# Designing a minibinder against FliT

The target is the flagellar protein FliT from Bacillaceae.

Target sequence: MENIMIEEKEALLEQYYRLTKAMYEALVQGKTEDFFTLLEKREDYIKSFNKLDTAAGTRLKNEKVENLFQDLLKLEQAIQKELQKTLGKLSQQVRLVQNEKFLTKQYEETLAVSKGVFYDEKK

Starting binder: QESISENGFLKKLRQRDKFLAIAAKIIEELEKNPLDSDDTIEAIEDLIEFIEEILEKYRELLKKI

Computed backbone of the complex, before any changes:
Amino acid sequence: MENIMIEEKEALLEQYYRLTKAMYEALVQGKTEDFFTLLEKREDYIKSFNKLDTAAGTRLKNEKVENLFQDLLKLEQAIQKELQKTLGKLSQQVRLVQNEKFLTKQYEETLAVSKGVFYDEKK
Amino acid sequence: QESISENGFLKKLRQRDKFLAIAAKIIEELEKNPLDSDDTIEAIEDLIEFIEEILEKYRELLKKI
């Protein structure tokens, strides 16, 4: 009985791993719509894992389940790193724009001083 | 009768996917926005900081699962 339930959990975890790997690949390829579609499907697997462990009265584990879980963790960490990489690129682009704006402001202030456009509307 | 560890585990997985969805969605929207006004740049900076916090919470949550 427990062997049948653990084999079902193994099969679900393998499918969940393939789903999560497809999510990672979608991020790397810039296919963000595919990423969200796949992410929505994860909830069904989570419910299935919960249902199996509840029916068994314990958290079903064996060496294969634990190894799949460790592989899943590495894949989740890779997803996090990919998002962090993209965020870093955005942050750098913001800094470059801000630096350009700062330099433009310095040039305009230099021009204003050279042309004598500094005047006080109130004295 | 409900197991506390079972409910806590399910909550953690759902929270993980919520953090992931929030971070990825905001990043996608930020990539589409032109960096062409002071107000837009300021808003994007605030959102980048928020996403950094979300990604840190995601990383911390992975340690608990």

All structures and binding outcomes here are predicted from models of the complex, not measured.

## Along the two binder helices

Step 1. What comes of mutating the binder's glutamate 6 to glutamine, isoleucine 27 to leucine and glutamate 28 to methionine?

Prediction: Binding improves, and this becomes the parent sequence. Glu28 touched only the target's Thr32, while Met28 also reaches Glu33 and Phe36, whose ring plausibly suits a nonpolar partner. Gln6 and Leu27 make lighter contact than their predecessors, though no mutation can be credited alone.

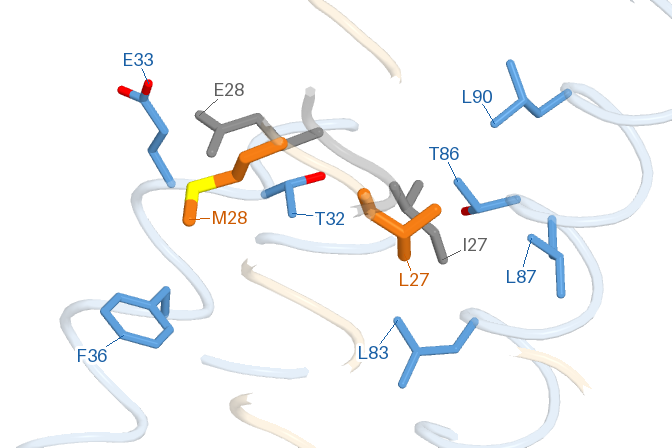
Isoleucine 27 to leucine and glutamate 28 to methionine near target Thr32, Phe36 and Leu87, with old side chains gray, new ones orange and target residues blue. Only one of the repeated predictions is pictured each time, with dashes for its possible hydrogen bonds; some don't hold up in repeat predictions, and the text doesn't count them.

Step 2. What about isoleucine 41 to asparagine, glutamate 52 to serine and isoleucine 65 to valine?

Prediction: Affinity falls sharply, and no reliable complex emerges. Ile41 lay against the target's Val97, Gln98 and Lys101, a patch that polar asparagine may cover poorly.

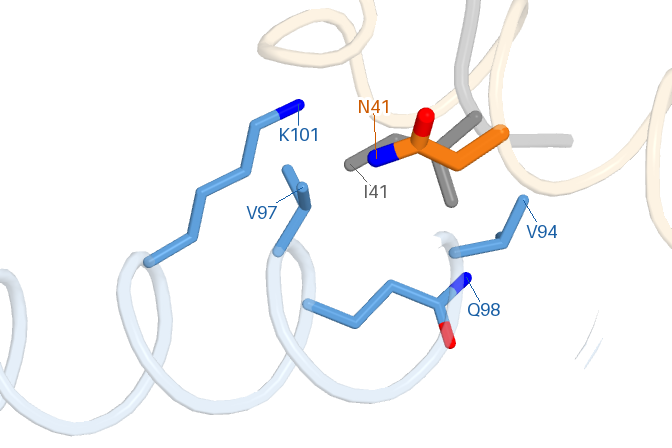
Isoleucine 41 to asparagine beside target Val97, Gln98 and Lys101.

Step 3. How do phenylalanine 9 to aspartate, leucine 20 to valine and aspartate 36 to glutamate fare?

Prediction: They greatly underperform in silico, leaving the binder's placement uncertain. Phe9 met the target's Phe69, and Leu20 its Phe35 and Leu39, so added charge and shorter reach may undermine both nonpolar contacts.

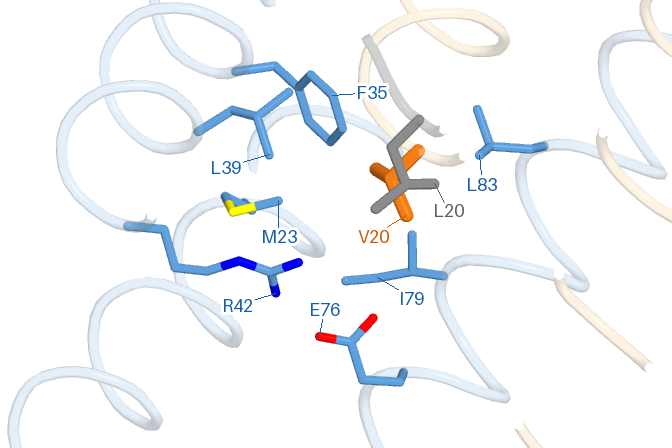
Leucine 20 to valine near target Phe35 and Leu39.

Step 4. And phenylalanine 9 to methionine, arginine 16 to isoleucine and arginine 59 to tyrosine?

Prediction: The design is expected to bind worse. Ile16 cannot make arginine's salt bridge to the target's Glu76 or hydrogen bond to its Tyr16. Met9 keeps target Phe69 but loses target Arg59, while Tyr59 retains target Gln80.

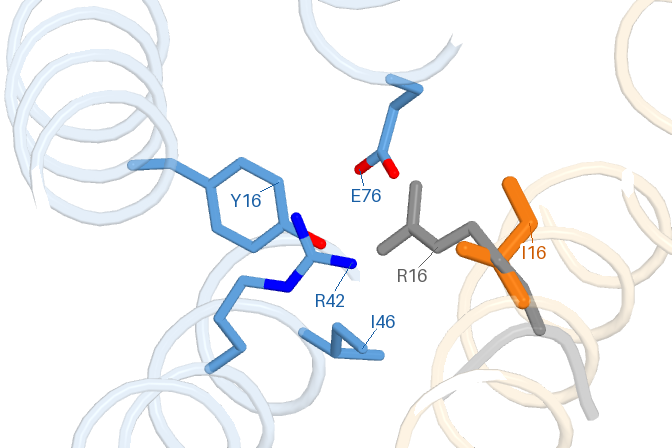
Arginine 16 to isoleucine near target Tyr16, Arg42 and Glu76.

## The middle of the first helix

Step 5. What follows from phenylalanine 9 to leucine, leucine 20 to isoleucine and glutamate 52 to tyrosine?

Prediction: This is a much poorer predicted binder. Ile20 trades the target's Phe35 and Leu39 for Leu83, suggesting that shape matters as well as hydrophobicity. Tyr52 gains a hydrogen bond to the backbone of target Gly88, without rescuing the design.

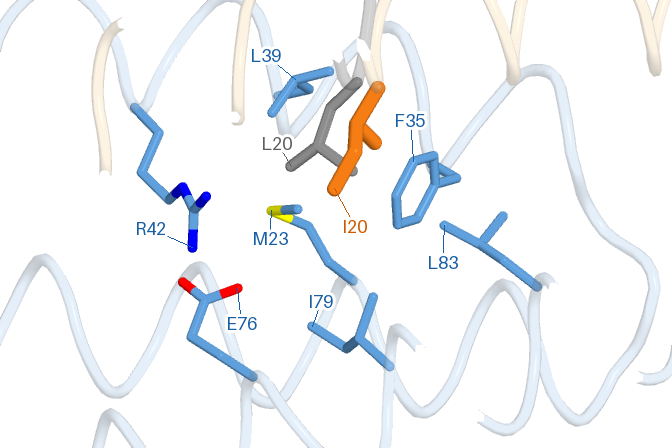
Leucine 20 to isoleucine among target Phe35, Leu39 and Leu83.

Step 6. How about leucine 20 to tryptophan with arginine 59 to glutamate?

Prediction: Modelled affinity drops steeply. Trp20 reaches further, adding the target's Met23, Ile79 and Leu83 among others, but the binder's Leu13 and Arg16 lose contacts, perhaps displaced by its bulk. Glu59 only grazes target Gln80, where arginine rested.

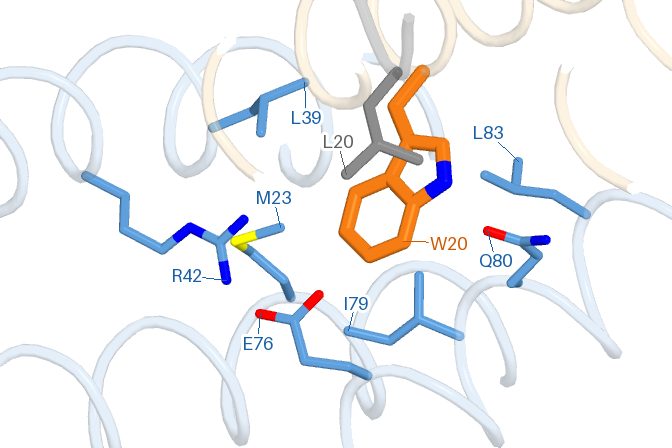
Leucine 20 to tryptophan among target Met23, Ile79 and Leu83.

Step 7. What if arginine 14 goes to glutamate and alanine 21 to lysine?

Prediction: The pair is predicted to impair binding severely. Position 14 loses its salt bridge to the target's Glu43. Lys21 forms one instead, but the binder's Leu20 leaves target Phe35, so the two bridges may not be interchangeable.

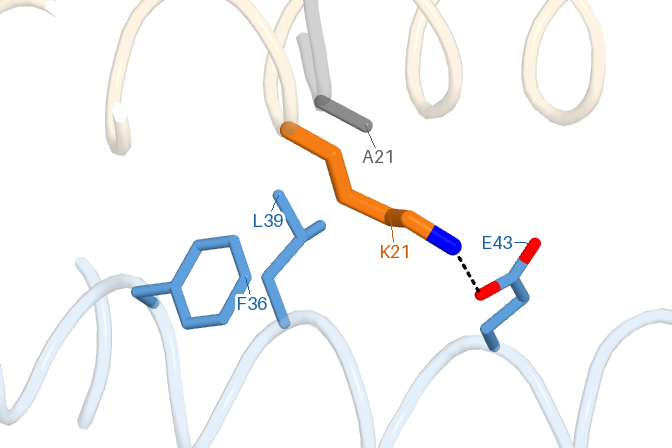
Alanine 21 to lysine beside target Phe36, Leu39 and Glu43.

## The ends and center of the interface

Step 8. What happens with leucine 10 to isoleucine and isoleucine 41 to leucine?

Prediction: The design outperforms in silico and becomes the parent sequence. Ile10 keeps the target's Asn50 and adds Ile46, while Leu41 exchanges target Gln98 for Val94. Each gains a nonpolar neighbor, a plausible benefit, though their contributions cannot be separated.

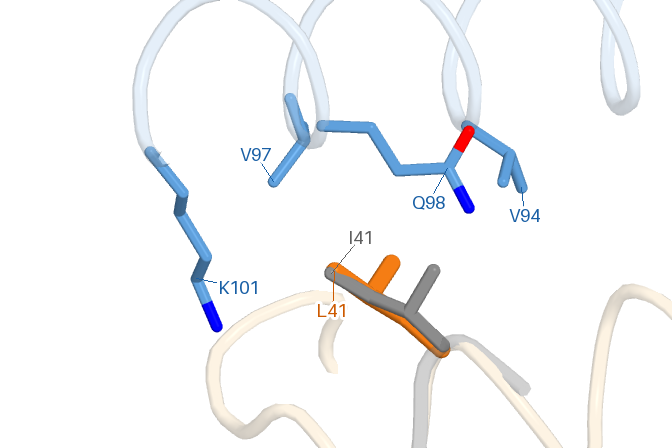
Isoleucine 41 to leucine beside target Val94, Val97 and Lys101.

Step 9. How does serine 5 to threonine fare with leucine 20 to tryptophan?

Prediction: It is predicted to bind far worse. Thr5 newly touches the target's Arg59, and Trp20 again spreads widely, now hydrogen bonding to target Gln80. Yet the binder's Gln6, Phe9 and Ile10 lose contacts, again suggesting that the large ring disturbs the fit.

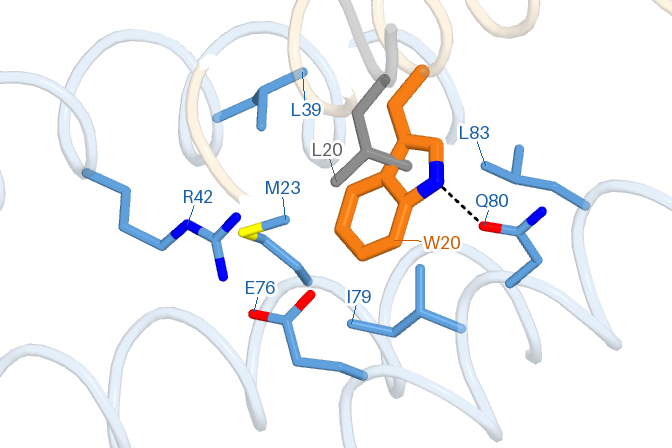
Leucine 20 to tryptophan near target Leu39, Ile79 and Gln80.

Step 10. And serine 3 to isoleucine with arginine 14 to glutamate?

Prediction: Computed affinity falls a long way. Position 3 has no lasting target contact either way, so suspicion rests on Glu14, which replaces the attraction to the target's Glu43 with a like charge.

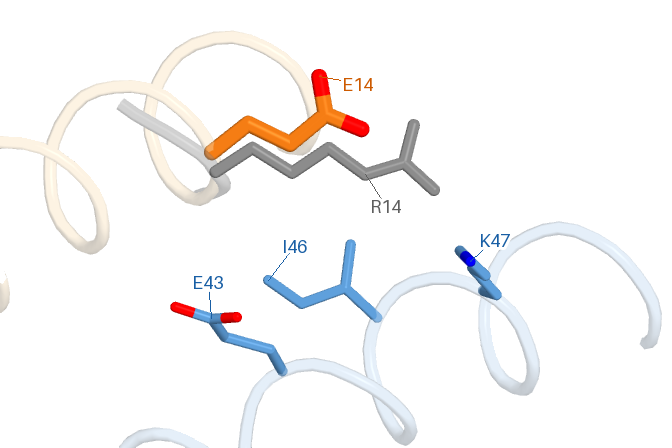
Arginine 14 to glutamate near target Glu43, Ile46 and Lys47.

Step 11. What about aspartate 17 to phenylalanine with leucine 20 to tryptophan?

Prediction: This underperforms heavily in silico, with no dependable binding arrangement. Phenylalanine cannot replace Asp17's salt bridge to the target's Arg42, and two rings a helical turn apart may crowd target Leu39.

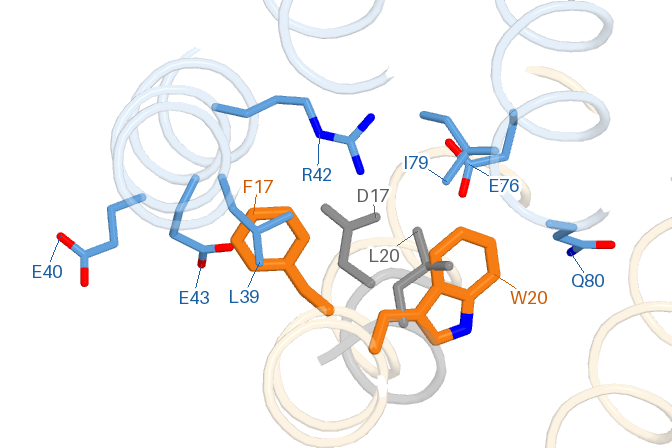
Aspartate 17 to phenylalanine and leucine 20 to tryptophan near target Leu39 and Arg42.

## Charged and polar contacts

Step 12. What comes of aspartate 17 to isoleucine, glutamate 45 to glutamine and tyrosine 58 to alanine?

Prediction: A much poorer predicted binder results. Ile17 keeps the target's Leu39 but loses the Arg42 salt bridge. Ala58 gives up tyrosine's hydrogen bonds to target Glu76, and Gln45 drops the one to target Gln98. Any of these losses could matter.

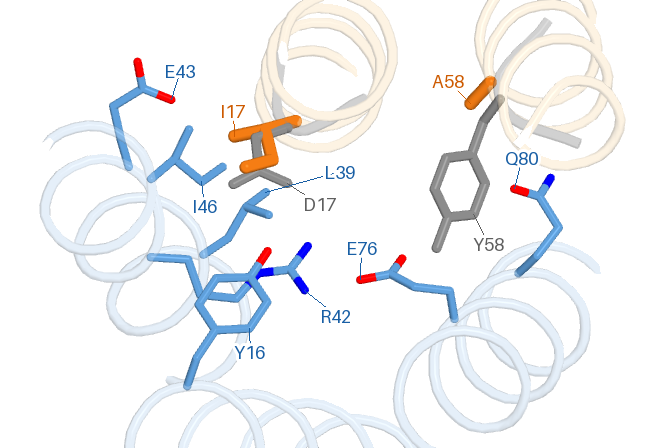
Aspartate 17 to isoleucine and tyrosine 58 to alanine near target Arg42, Glu76 and Gln80.

Step 13. How do arginine 16 to glutamate, leucine 30 to alanine and glutamate 31 to aspartate fare?

Prediction: They are expected to impair binding greatly. Glu16 hydrogen bonds to the target's Gln80 but sits near Glu76, probably turning attraction into repulsion. The shorter Asp31 loses its hydrogen bond to target Thr32, while Ala30 still meets target Leu90.

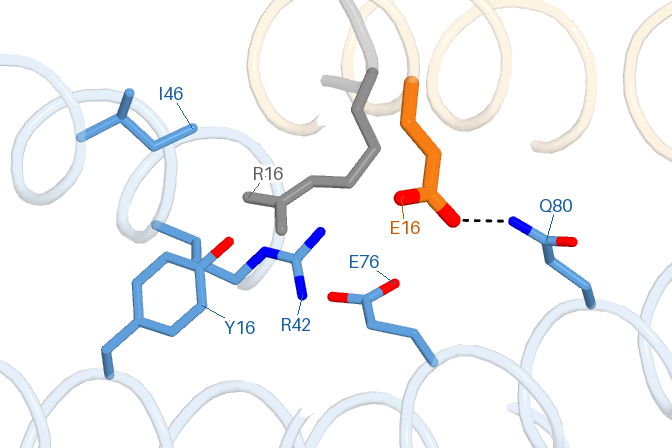
Arginine 16 to glutamate near target Glu76 and Gln80.

Step 14. And arginine 14 to tryptophan, arginine 16 to tyrosine and glutamate 45 to aspartate?

Prediction: Modelled affinity falls markedly. Trp14 lies against the target's Ile46 and hydrogen bonds to Glu43, but the binder's Tyr16 finds no stable partner, and both arginine salt bridges disappear. Asp45 seems too short to hydrogen bond to target Gln98.

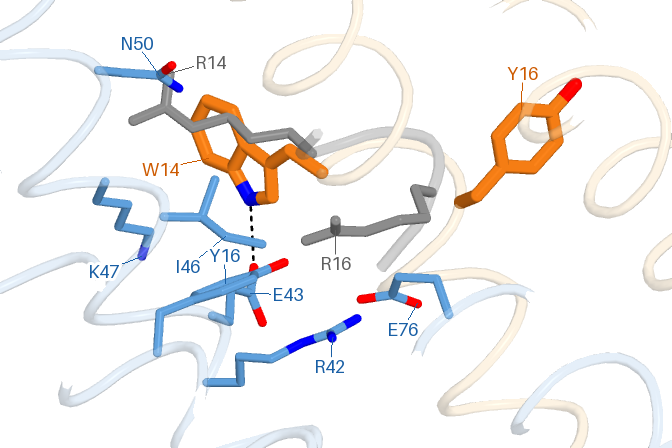
Arginine 14 to tryptophan and arginine 16 to tyrosine near target Glu43, Ile46 and Glu76.

Step 15. What if aspartate 36 goes to glutamine and arginine 59 to glutamate?

Prediction: The design is predicted to bind far worse, and its position on FliT is unresolved. Asp36 only brushed the target's Lys101, and the binder's Arg59 rested on target Gln80. These modest contacts do not explain so large a loss.

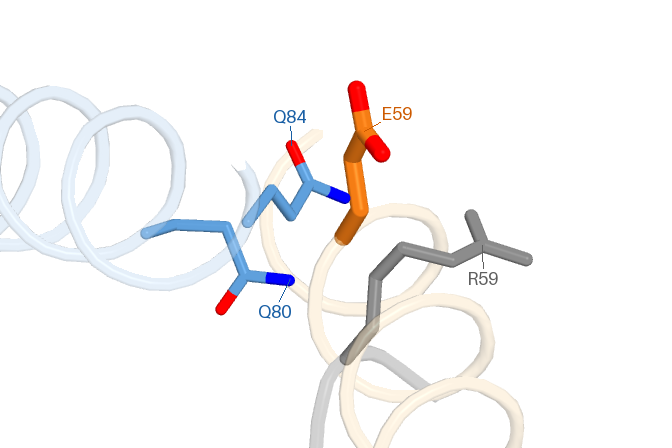
Arginine 59 to glutamate near target Gln80 and Gln84.

Step 16. What follows from arginine 14 to tryptophan with leucine 55 to valine?

Prediction: It substantially underperforms in silico, and the binder shifts on FliT. Trp14 touches the target's Ile46 but forfeits the Glu43 salt bridge. The shorter Val55 meets target Gln80 and Gln84 but loses Leu83, possibly loosening the nonpolar core.

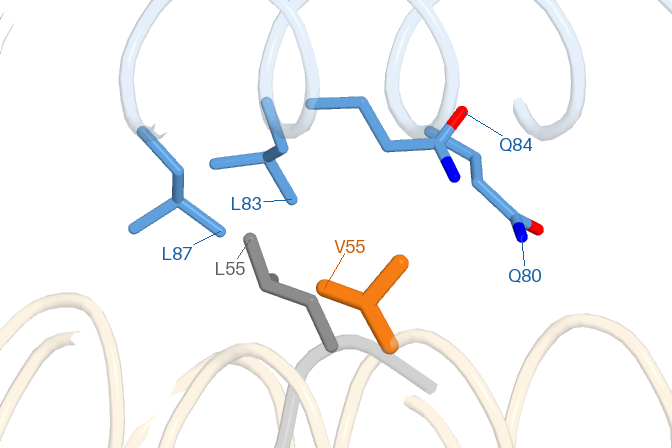
Leucine 55 to valine near target Gln80, Leu83 and Gln84.

## What FliT wants from a binder

The best predicted binder comes from step 8 and carries Gln6, Ile10, Leu27, Met28 and Leu41.

Final sequence: QESISQNGFIKKLRQRDKFLAIAAKILMELEKNPLDSDDTLEAIEDLIEFIEEILEKYRELLKKI

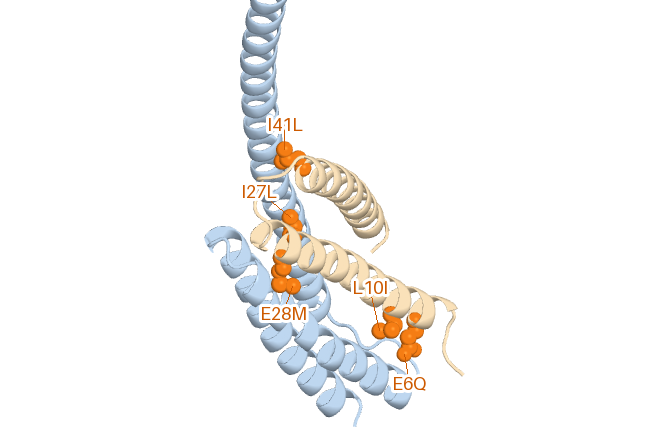
The final complex, with FliT pale blue, the binder pale orange and side chains that differ from the start as orange spheres.

Since mutations always come in groups, preferences at single positions are inferences. The predictions favor well-fitted nonpolar side chains: Phe9 against target Phe69, Ile10 against Ile46, Leu20 against Phe35 and Leu39, Met28 against Phe36, Leu41 against Val94 and Val97, and Leu55 against Leu83.

They also favor complementary polar groups: the binder's Arg14 and Arg16 for target Glu43 and Glu76, Asp17 for target Arg42, and hydrogen bonds from Glu45 and Tyr58 to target Gln98 and Glu76.

They weigh against removing or reversing those charges, placing glutamate at binder position 59, or replacing Leu20 with valine, isoleucine or tryptophan, even when the replacement touches more of FliT.